# Fitting a nanobody to a DNA polymerase beta domain protein

The target is a region of a DNA polymerase beta domain protein from *Rhodothermus marinus*: MHPVVRKSLQDILARLACHREALQQQFGVRRLGLFGSRVRNDFREDSDIDILVVFEQSPGWEIVDLKTYLEDLLREPVDLVTENAVRRRPLLWDSIQQELVYV

The starting binder is a nanobody (VHH): QLQLVESGGGLVQPGGSLRLSCEASGFTFSDWDMGWYRQAPGKQRELVAFITSDGSTDYADSVKGRFTISRDNAKNTVYLQMNSLRPEDTAIYYCAAFTELGGRLTVYWGKGTPVTVSS

Co-folded model of the target and the binder:
Amino acid sequence: MHPVVRKSLQDILARLACHREALQQQFGVRRLGLFGSRVRNDFREDSDIDILVVFEQSPGWEIVDLKTYLEDLLREPVDLVTENAVRRRPLLWDSIQQELVYV
Amino acid sequence: QLQLVESGGGLVQPGGSLRLSCEASGFTFSDWDMGWYRQAPGKQRELVAFITSDGSTDYADSVKGRFTISRDNAKNTVYLQMNSLRPEDTAIYYCAAFTELGGRLTVYWGKGTPVTVSS
């Protein structure tokens, strides 16, 4: 069993799961997933937490508020992408899907 | 390098007007969406209005019909015209710049300009 530098994947998933109802009610989040170096366990000390978000309805500036909320919750920088934005880049989308871990 | 500098805040009586300005530097202003947020003491920061890079606008319900956002890309400036001001509009107003270019959300914040609406 190997500890993860900064917050572990398990800690991040647990915190997000505890806030699932608030995320849905306040921000219209249908699903969240983690990807990138935190999931691959190859991140550096200054790496952001990579989060993909799926909204129930297309957001306006709610995504900015969501980013702030997640950074406050996790106390670490969050790199946030939307499913719609990433789907327009097929190679990136395929790469993310291979490692995506849903909350 | 990227800077957002707000101005135009102050003390105003209820029913009065103020015009906030936010001058941007260090990026290609015309490519970014711009917005105004506000935060009253003890409350969460909330979106007031935004204007996309192509000029589309939207407003919080609490300010519709009273506030108008606009942008001047030649001056790298976004404005918030605030009319019929009420005490509940009292807050620090923050300019924000936002883009999803490259598939990732990028946001920058100004330092804020205080607005007080009081008798």
């Amino acid at each position: 069993m190997h500890p993860v530098v900064r917050k572990s994947l398990q800690d991040i998933l647990a915190r997000l799961a505890c806030h699932r109802e608030a995320l849905q009610q306040q921000f219209g989040v249908r699903r969240l997933g983690l990807f990138g170096s935190r999931v691959r366990n190859d991140f550096r000390e200054d790496s952001d937490i990579d989060i993909l978000v799926v909204f129930e309805q297309s957001p306006g500036w709610e995504i900015v508020d969501l980013k702030t909320y997640l950074e406050d919750l996790l106390r670490e920088p969050v790199d946030l992408v939307t499913e719609n934005a990433v789907r327009r880049r097929p190679l990136l989308w395929d790469s993310i899907q291979q490692e995506l871990v849903y909350v | 390098q990227l800077q957002l500098v707000e101005s135009g805040g102050g003390l105003v009586q209820p029913g009065g007007s103020l015009r906030l300005s936010c001058e941007a530097s260090g990026f290609t202003f015309s490519d970014w969406d711009m917005g105004w947020y506000r935060q009253a003491p003890g409350k969460q920061r909330e979106l007031v209005a935004f204007i996309t890079s192509d000029g589309s606008t939207d407003y919080a319900d609490s300010v519709k019909g009273r506030f108008t956002i606009s942008r001047d890309n030649a001056k790298n400036t976004v404005y918030l015209q605030m009319n019929s001001l009420r005490p509940e509009d009292t807050a620090i107003y923050y300019c924000a710049a936002f883009t999803e270019l490259g598939g990732r959300l990028t946001v920058y914040w100004g330092k804020g300009t205080p607005v007080t609406v009081s008798s």

The site has two neighboring parts. One is a helix on which the target's Trp61, Ile63 and Val64 form a hydrophobic patch, met by the nanobody's framework and all three of its binding loops (CDRs). The other is a strand running from the target's Asp79 to Thr82, where Leu105 of the binder's CDR3 makes a backbone-to-backbone hydrogen bond with the target's Leu80.

Residues are numbered sequentially along each chain, without an antibody numbering scheme. Each variant is made from the best design so far, called the working design, and compared with it. All structures and binding effects described here are computed predictions, not measurements.

## The strand around the target's Asp79

The first swap is R104Y, in CDR3. The binder's Arg104 forms salt bridges with the target's Asp50 and Asp79 and lies against Asp79 and Val81. The variant comes out ahead in the prediction and becomes the working design.

Tyr104 gives up the salt bridges but stays against the target's Asp79 and Val81, and also reaches Phe35 and Leu92. Nearby, the binder's Glu100 gains a hydrogen bond to the target's Thr82, and the backbone of its Leu101 gains one to the target's Arg89. The bond from framework Arg45 to the target's Thr68 is lost. Exposed salt bridges compete with water, so covering hydrophobic surface with a ring is probably worth more here, and the new hydrogen bonds may add to the benefit.

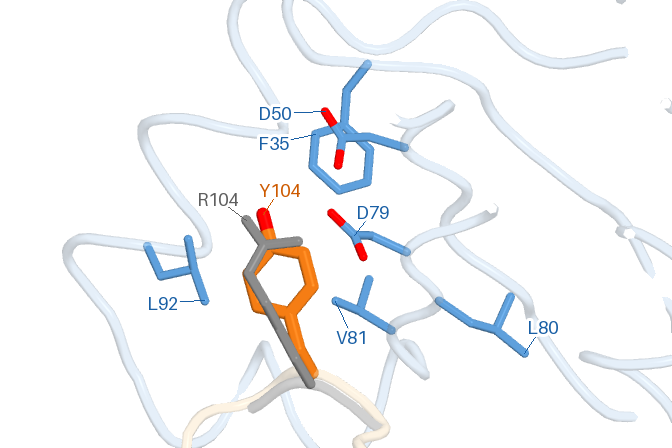
R104Y, with the old side chain in gray, the new one in orange, and target residues including Phe35, Asp79, Val81 and Leu92 in blue. In every panel, a dashed line is a polar contact in that particular model; the text counts only contacts that most of the models share.

## The helix bearing the target's Trp61 and Val64

F98Y adds a hydroxyl to a CDR3 ring that rests on the target's Trp61 and Val64. The prediction is essentially unchanged, and Phe98 stays. Tyrosine keeps both partners, although the binder's Leu105 loses a contact with the target's Val64. The ring seems to do the work, with little to gain from the hydroxyl.

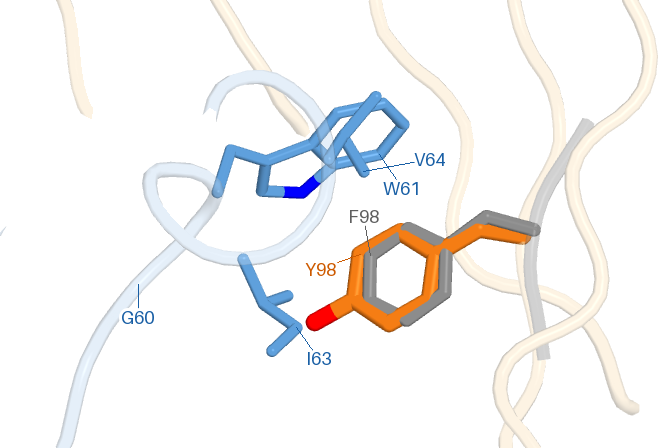
F98Y beside the target's Gly60, Trp61, Ile63 and Val64.

In CDR1, M34F replaces a methionine that only grazes the target's Trp61. This variant comes out level in the prediction and is not carried forward. Phe34 is just as marginal to the interface, which may be why the exchange matters so little.

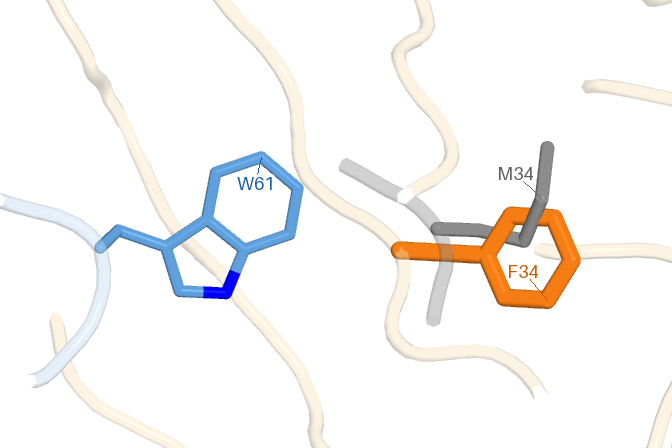
M34F and the target's Trp61.

V107M lengthens a CDR3 side chain that sits against the target's Val64. The result is a large predicted loss, so Val107 remains. The variant cannot be placed reliably on the target, leaving its contacts unknown. A short, branched side chain may fit this spot in a way that long, flexible methionine cannot.

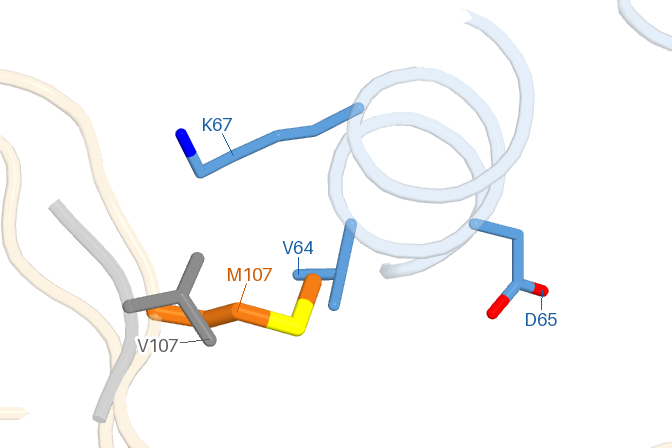
V107M laid onto the earlier design's pose, with the target's Val64, Asp65 and Lys67.

## CDR3 near the target's Thr82 and Arg89

G102T puts a side chain on a binder glycine that is in faint contact with the target's Arg89 and Leu92. It brings a predicted gain, and Thr102 joins the working design. The threonine is no more engaged with those residues, and the only other change is that the binder's Leu105 slips off the target's Val64. The contacts do not explain the gain. One possibility is that threonine limits the loop's flexibility and so lowers the cost of holding it in place.

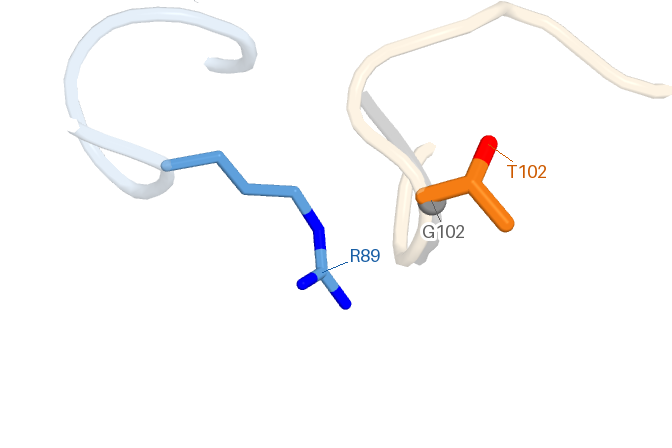
G102T near the target's Arg89.

The binder's Glu100 hydrogen-bonds to the target's Thr82 and leans on Ala85, and E100W replaces it with a bulky aromatic residue. The variant comes out far behind in the prediction and is set aside. Trp100 touches the target's Ile63, Val81, Thr82 and Ala85, but the hydrogen bond is gone. Broader contact apparently does not make up for a well-placed polar group.

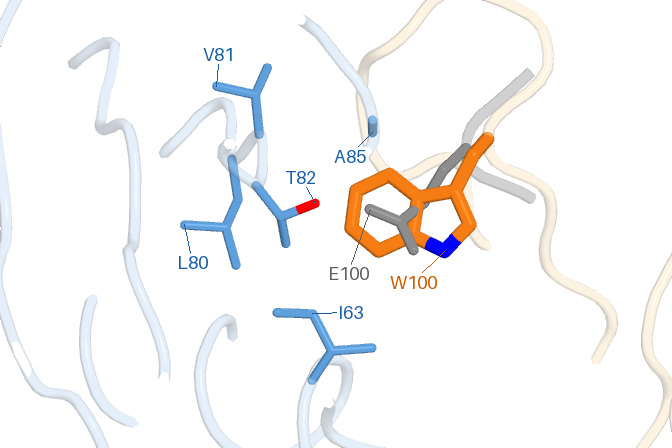
E100W among the target's Ile63, Leu80, Val81, Thr82 and Ala85.

E100P exchanges the same glutamate, the partner of the target's Thr82 and Ala85, for proline. Again the predicted loss is large, and Glu100 is kept. No dependable model of the complex emerges. Proline cannot supply glutamate's side-chain hydrogen bond, and its ring may also bend the loop unfavorably.

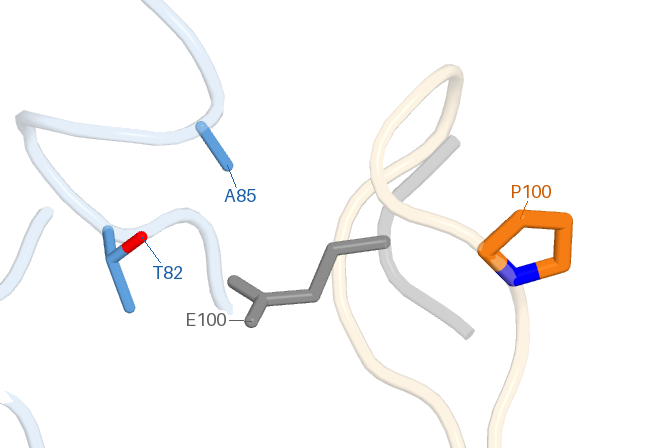
E100P laid onto the earlier design's pose, with the target's Thr82 and Ala85.

T102Y enlarges the binder's threonine at the fringe of the target's Arg89 and Leu92. In the prediction it falls far behind the working design, which retains Thr102. The tyrosine itself still hardly meets the target, but its neighbors change. The binder's Glu100 leaves the target's Thr82 and Ala85 for a salt bridge with Arg88, and the backbone of Leu101 loses its bond to the target's Arg89. Position 102 therefore seems to act through loop shape, with a modest side chain steadying an arrangement that a large ring disturbs.

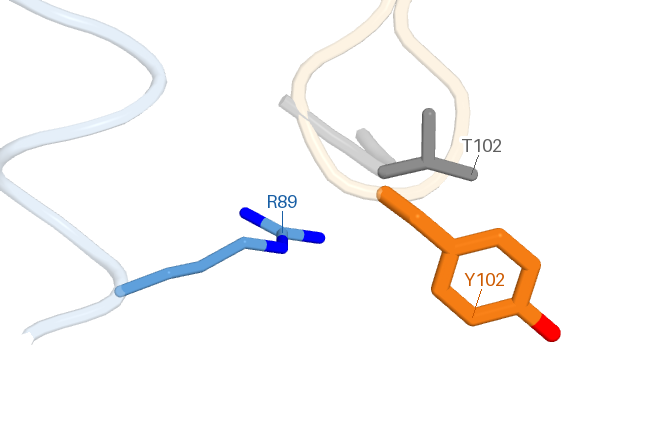
T102Y near the target's Arg89.

Next along CDR3, G103Q alters a glycine that lightly brushes a broad stretch of the target: Leu80, Val81, Thr82, Ala85, Val86, Arg89 and Leu92. A large predicted loss follows, and the swap is dropped. The variant's position on the target is too uncertain to read contacts from, but so closely surrounded a glycine probably leaves no room for glutamine.

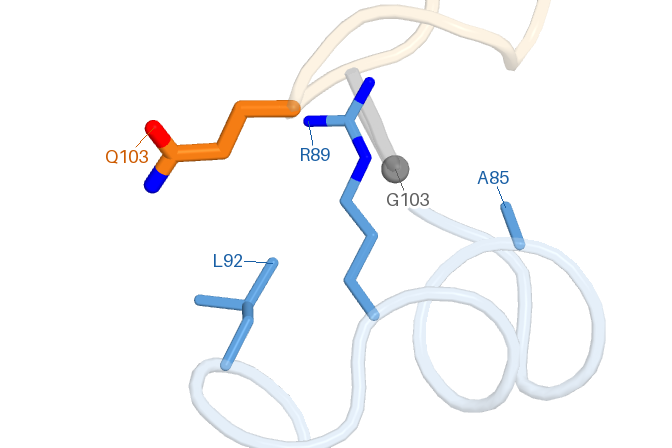
G103Q with the target's Ala85, Arg89 and Leu92.

G103R gives that same enclosed glycine a long, positively charged side chain. This variant also comes out far behind in the prediction, so Gly103 stays. It too lacks a trustworthy pose. Repulsion from the target's Arg89 could contribute, but neutral glutamine fares badly as well. Lack of space, or a backbone turn that needs glycine, would account for both results.

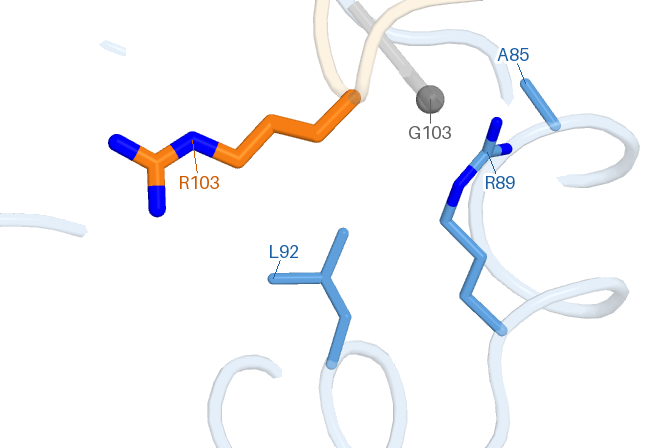
G103R with the target's Ala85, Arg89 and Leu92.

L101A trims a binder leucine whose backbone hydrogen-bonds to the target's Arg89. Predicted binding is about the same, and the working design keeps Leu101. Alanine makes the same backbone bond, suggesting that the rest of the leucine contributes little.

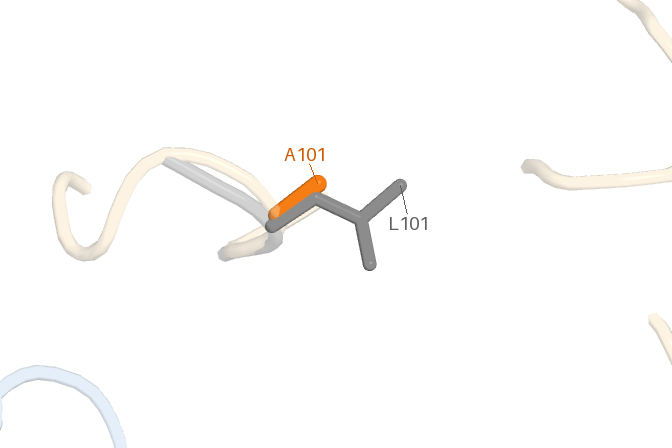
L101A, with no target residue close enough to be drawn.

L101Q places a polar side chain on this backbone partner of the target's Arg89. The prediction shows neither gain nor loss, and leucine again remains. The bond persists with glutamine. When a residue engages the target through its main chain, quite different side chains can evidently serve.

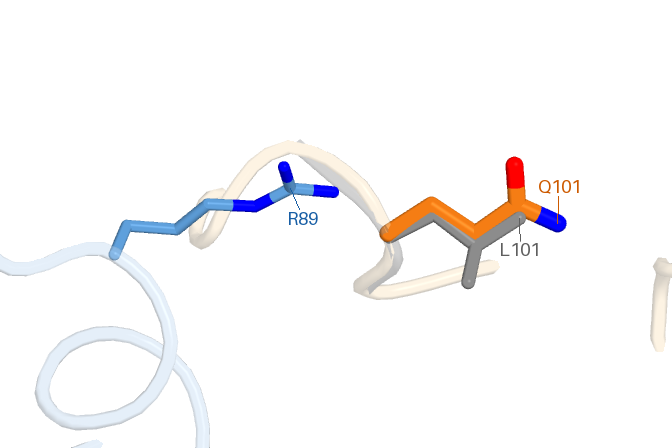
L101Q near the target's Arg89.

## The binder surface around the target's Trp61

A97V adds bulk at the base of CDR3, where Ala97 has only glancing contact with the target's Trp61. The predicted loss is large, and alanine is retained. There is no reliable pose to show why. Valine may crowd the nanobody's own structure and shift the flanking Ala96 and Phe98, both of which press against the target's tryptophan.

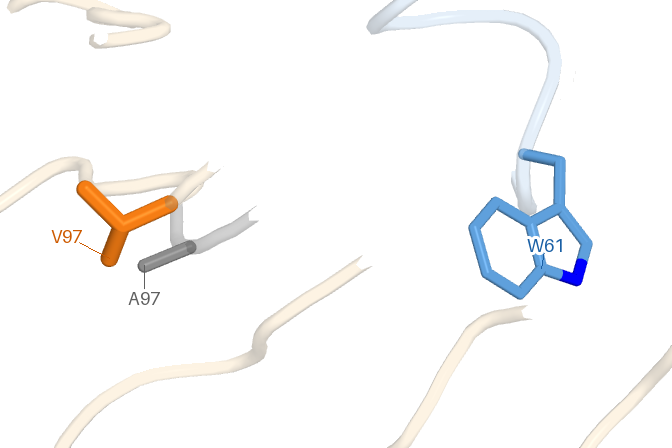
A97V and the target's Trp61.

One variant combines G35L in CDR1 with F98W in CDR3. The binder's Gly35 scarcely reaches the target's Trp61, while its Phe98 covers the target's Trp61, Ile63 and Val64. The pair comes out behind in the prediction, and neither swap is kept.

Leu35 now lies against the target's Trp61, but Trp98 holds only Ile63 and Val64, and the binder's Tyr37 and Ala96 also lose contact with Trp61. The added bulk seems to displace the target's ring from its usual partners. Because the swaps come together, the loss cannot be assigned to either alone.

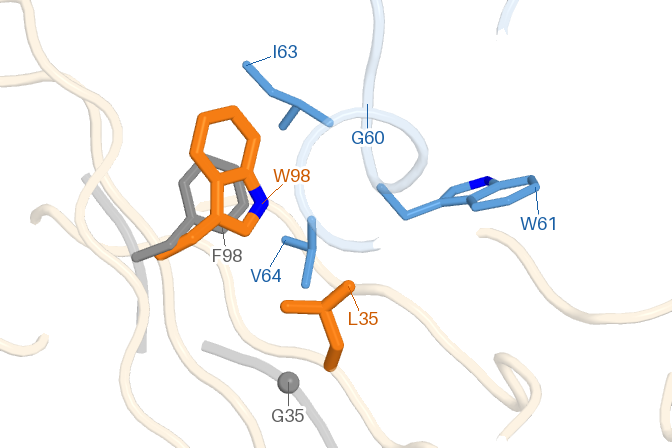
G35L and F98W beside the target's Gly60, Trp61, Ile63 and Val64.

Another variant pairs D33N in CDR1 with D58G in CDR2. The binder's Asp33 rests on the target's Trp61, whereas its Asp58 has no consistent target contact. Together the swaps give a predicted gain, and both enter the working design.

Asn33 still rests on the tryptophan and Gly58 still has no steady partner, so the contacts offer no explanation. A neutral amide may be easier than a carboxylate to shield from water beside the ring, or shedding negative charge may suit a site with several aspartates. The share of each swap is unknown.

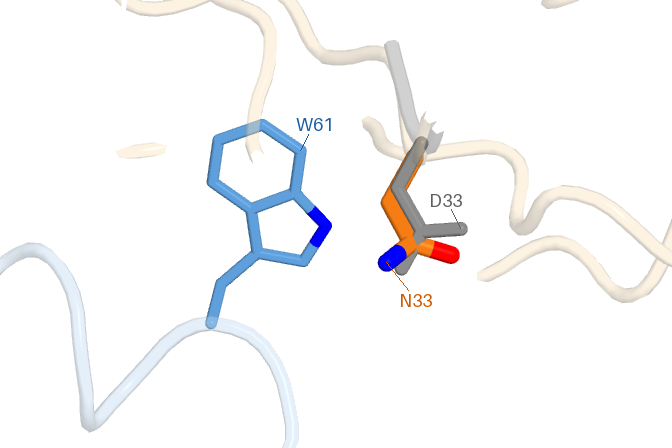
D33N against the target's Trp61.

## The patch between the target's Phe35 and Asp79

Y104E puts an acidic side chain in place of the binder tyrosine that spans the target's Phe35, Asp79, Val81 and Leu92. The variant trails far behind in the prediction, and Tyr104 stays. Glu104 still meets the target's Asp79 and Val81 but loses Phe35 and Leu92, and its negative charge sits close to that of Asp79. Repulsion probably compounds the loss of hydrophobic contact.

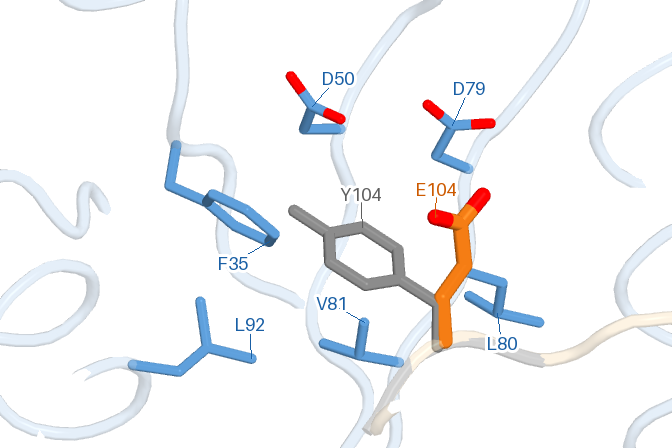
Y104E among the target's Phe35, Asp50, Asp79, Leu80, Val81 and Leu92.

N33S and Y104R together change the binder's asparagine on the target's Trp61 and its tyrosine on the target's Phe35, Asp79, Val81 and Leu92. The outcome is a predicted loss, and neither is adopted. Ser33 maintains the tryptophan contact. Arg104 restores the salt bridges to the target's Asp50 and Asp79 and lies against Asp79 and Val81, but misses Phe35 and Leu92. This agrees with the preference for tyrosine seen with R104Y alone, though serine may have an effect of its own.

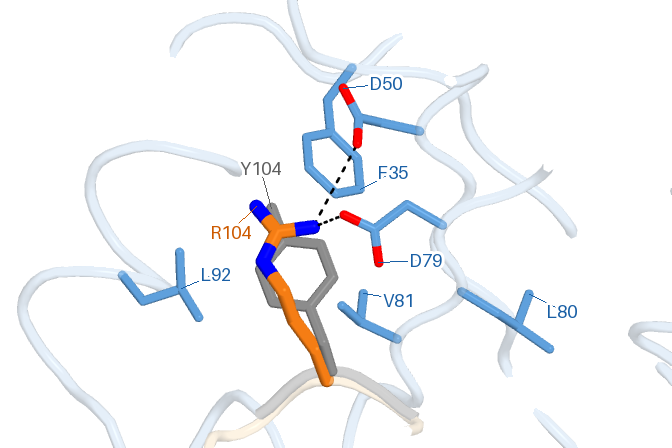
Y104R among the target's Phe35, Asp50, Asp79, Leu80, Val81 and Leu92.

## The whole interface

The best design of the series carries D33N, D58G, G102T and R104Y. It comes out far ahead of the starting nanobody in the prediction, and its interface is modelled with confidence.

Its sequence is: QLQLVESGGGLVQPGGSLRLSCEASGFTFSDWNMGWYRQAPGKQRELVAFITSDGSTGYADSVKGRFTISRDNAKNTVYLQMNSLRPEDTAIYYCAAFTELTGYLTVYWGKGTPVTVSS

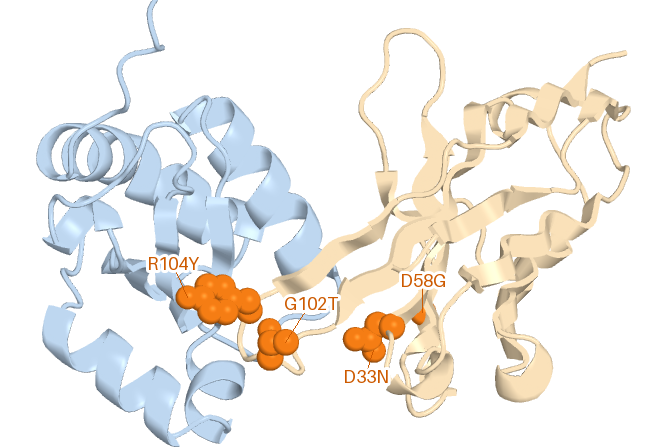
The whole final complex, with the target in pale blue, the binder in pale orange and the side chains that differ from the start as orange spheres.

On the helix, the predictions favor a close-fitting, largely hydrophobic surround for the target's Trp61, built from the binder's Asn33, Tyr37, Leu47, Phe50, Ala96 and Phe98. Tyr37 also hydrogen-bonds to the target's Asp65, while Phe98, a compact Val107 and Trp109 cover the target's Val64. Phenylalanine or tyrosine serves at binder position 98, and Asn33 with Gly58 is preferred to aspartates at both positions.

Along the strand, they favor an aromatic Tyr104 that reaches the target's Phe35 and Leu92, and a Leu105 that pairs with the backbone of the target's Leu80 while touching Ile63 and Lys67. The preceding binder loop does best with Glu100 bonded to the target's Thr82, a small threonine at 102 and glycine at 103. Position 101 meets the target's Arg89 through its backbone and accepts leucine, alanine or glutamine.

The predictions argue against charge at binder position 104, especially negative charge, and against tryptophan or proline at 100. They also disfavor larger side chains at 97, 103 and 107, a bulky ring at 102, and enlarging 35 and 98 together.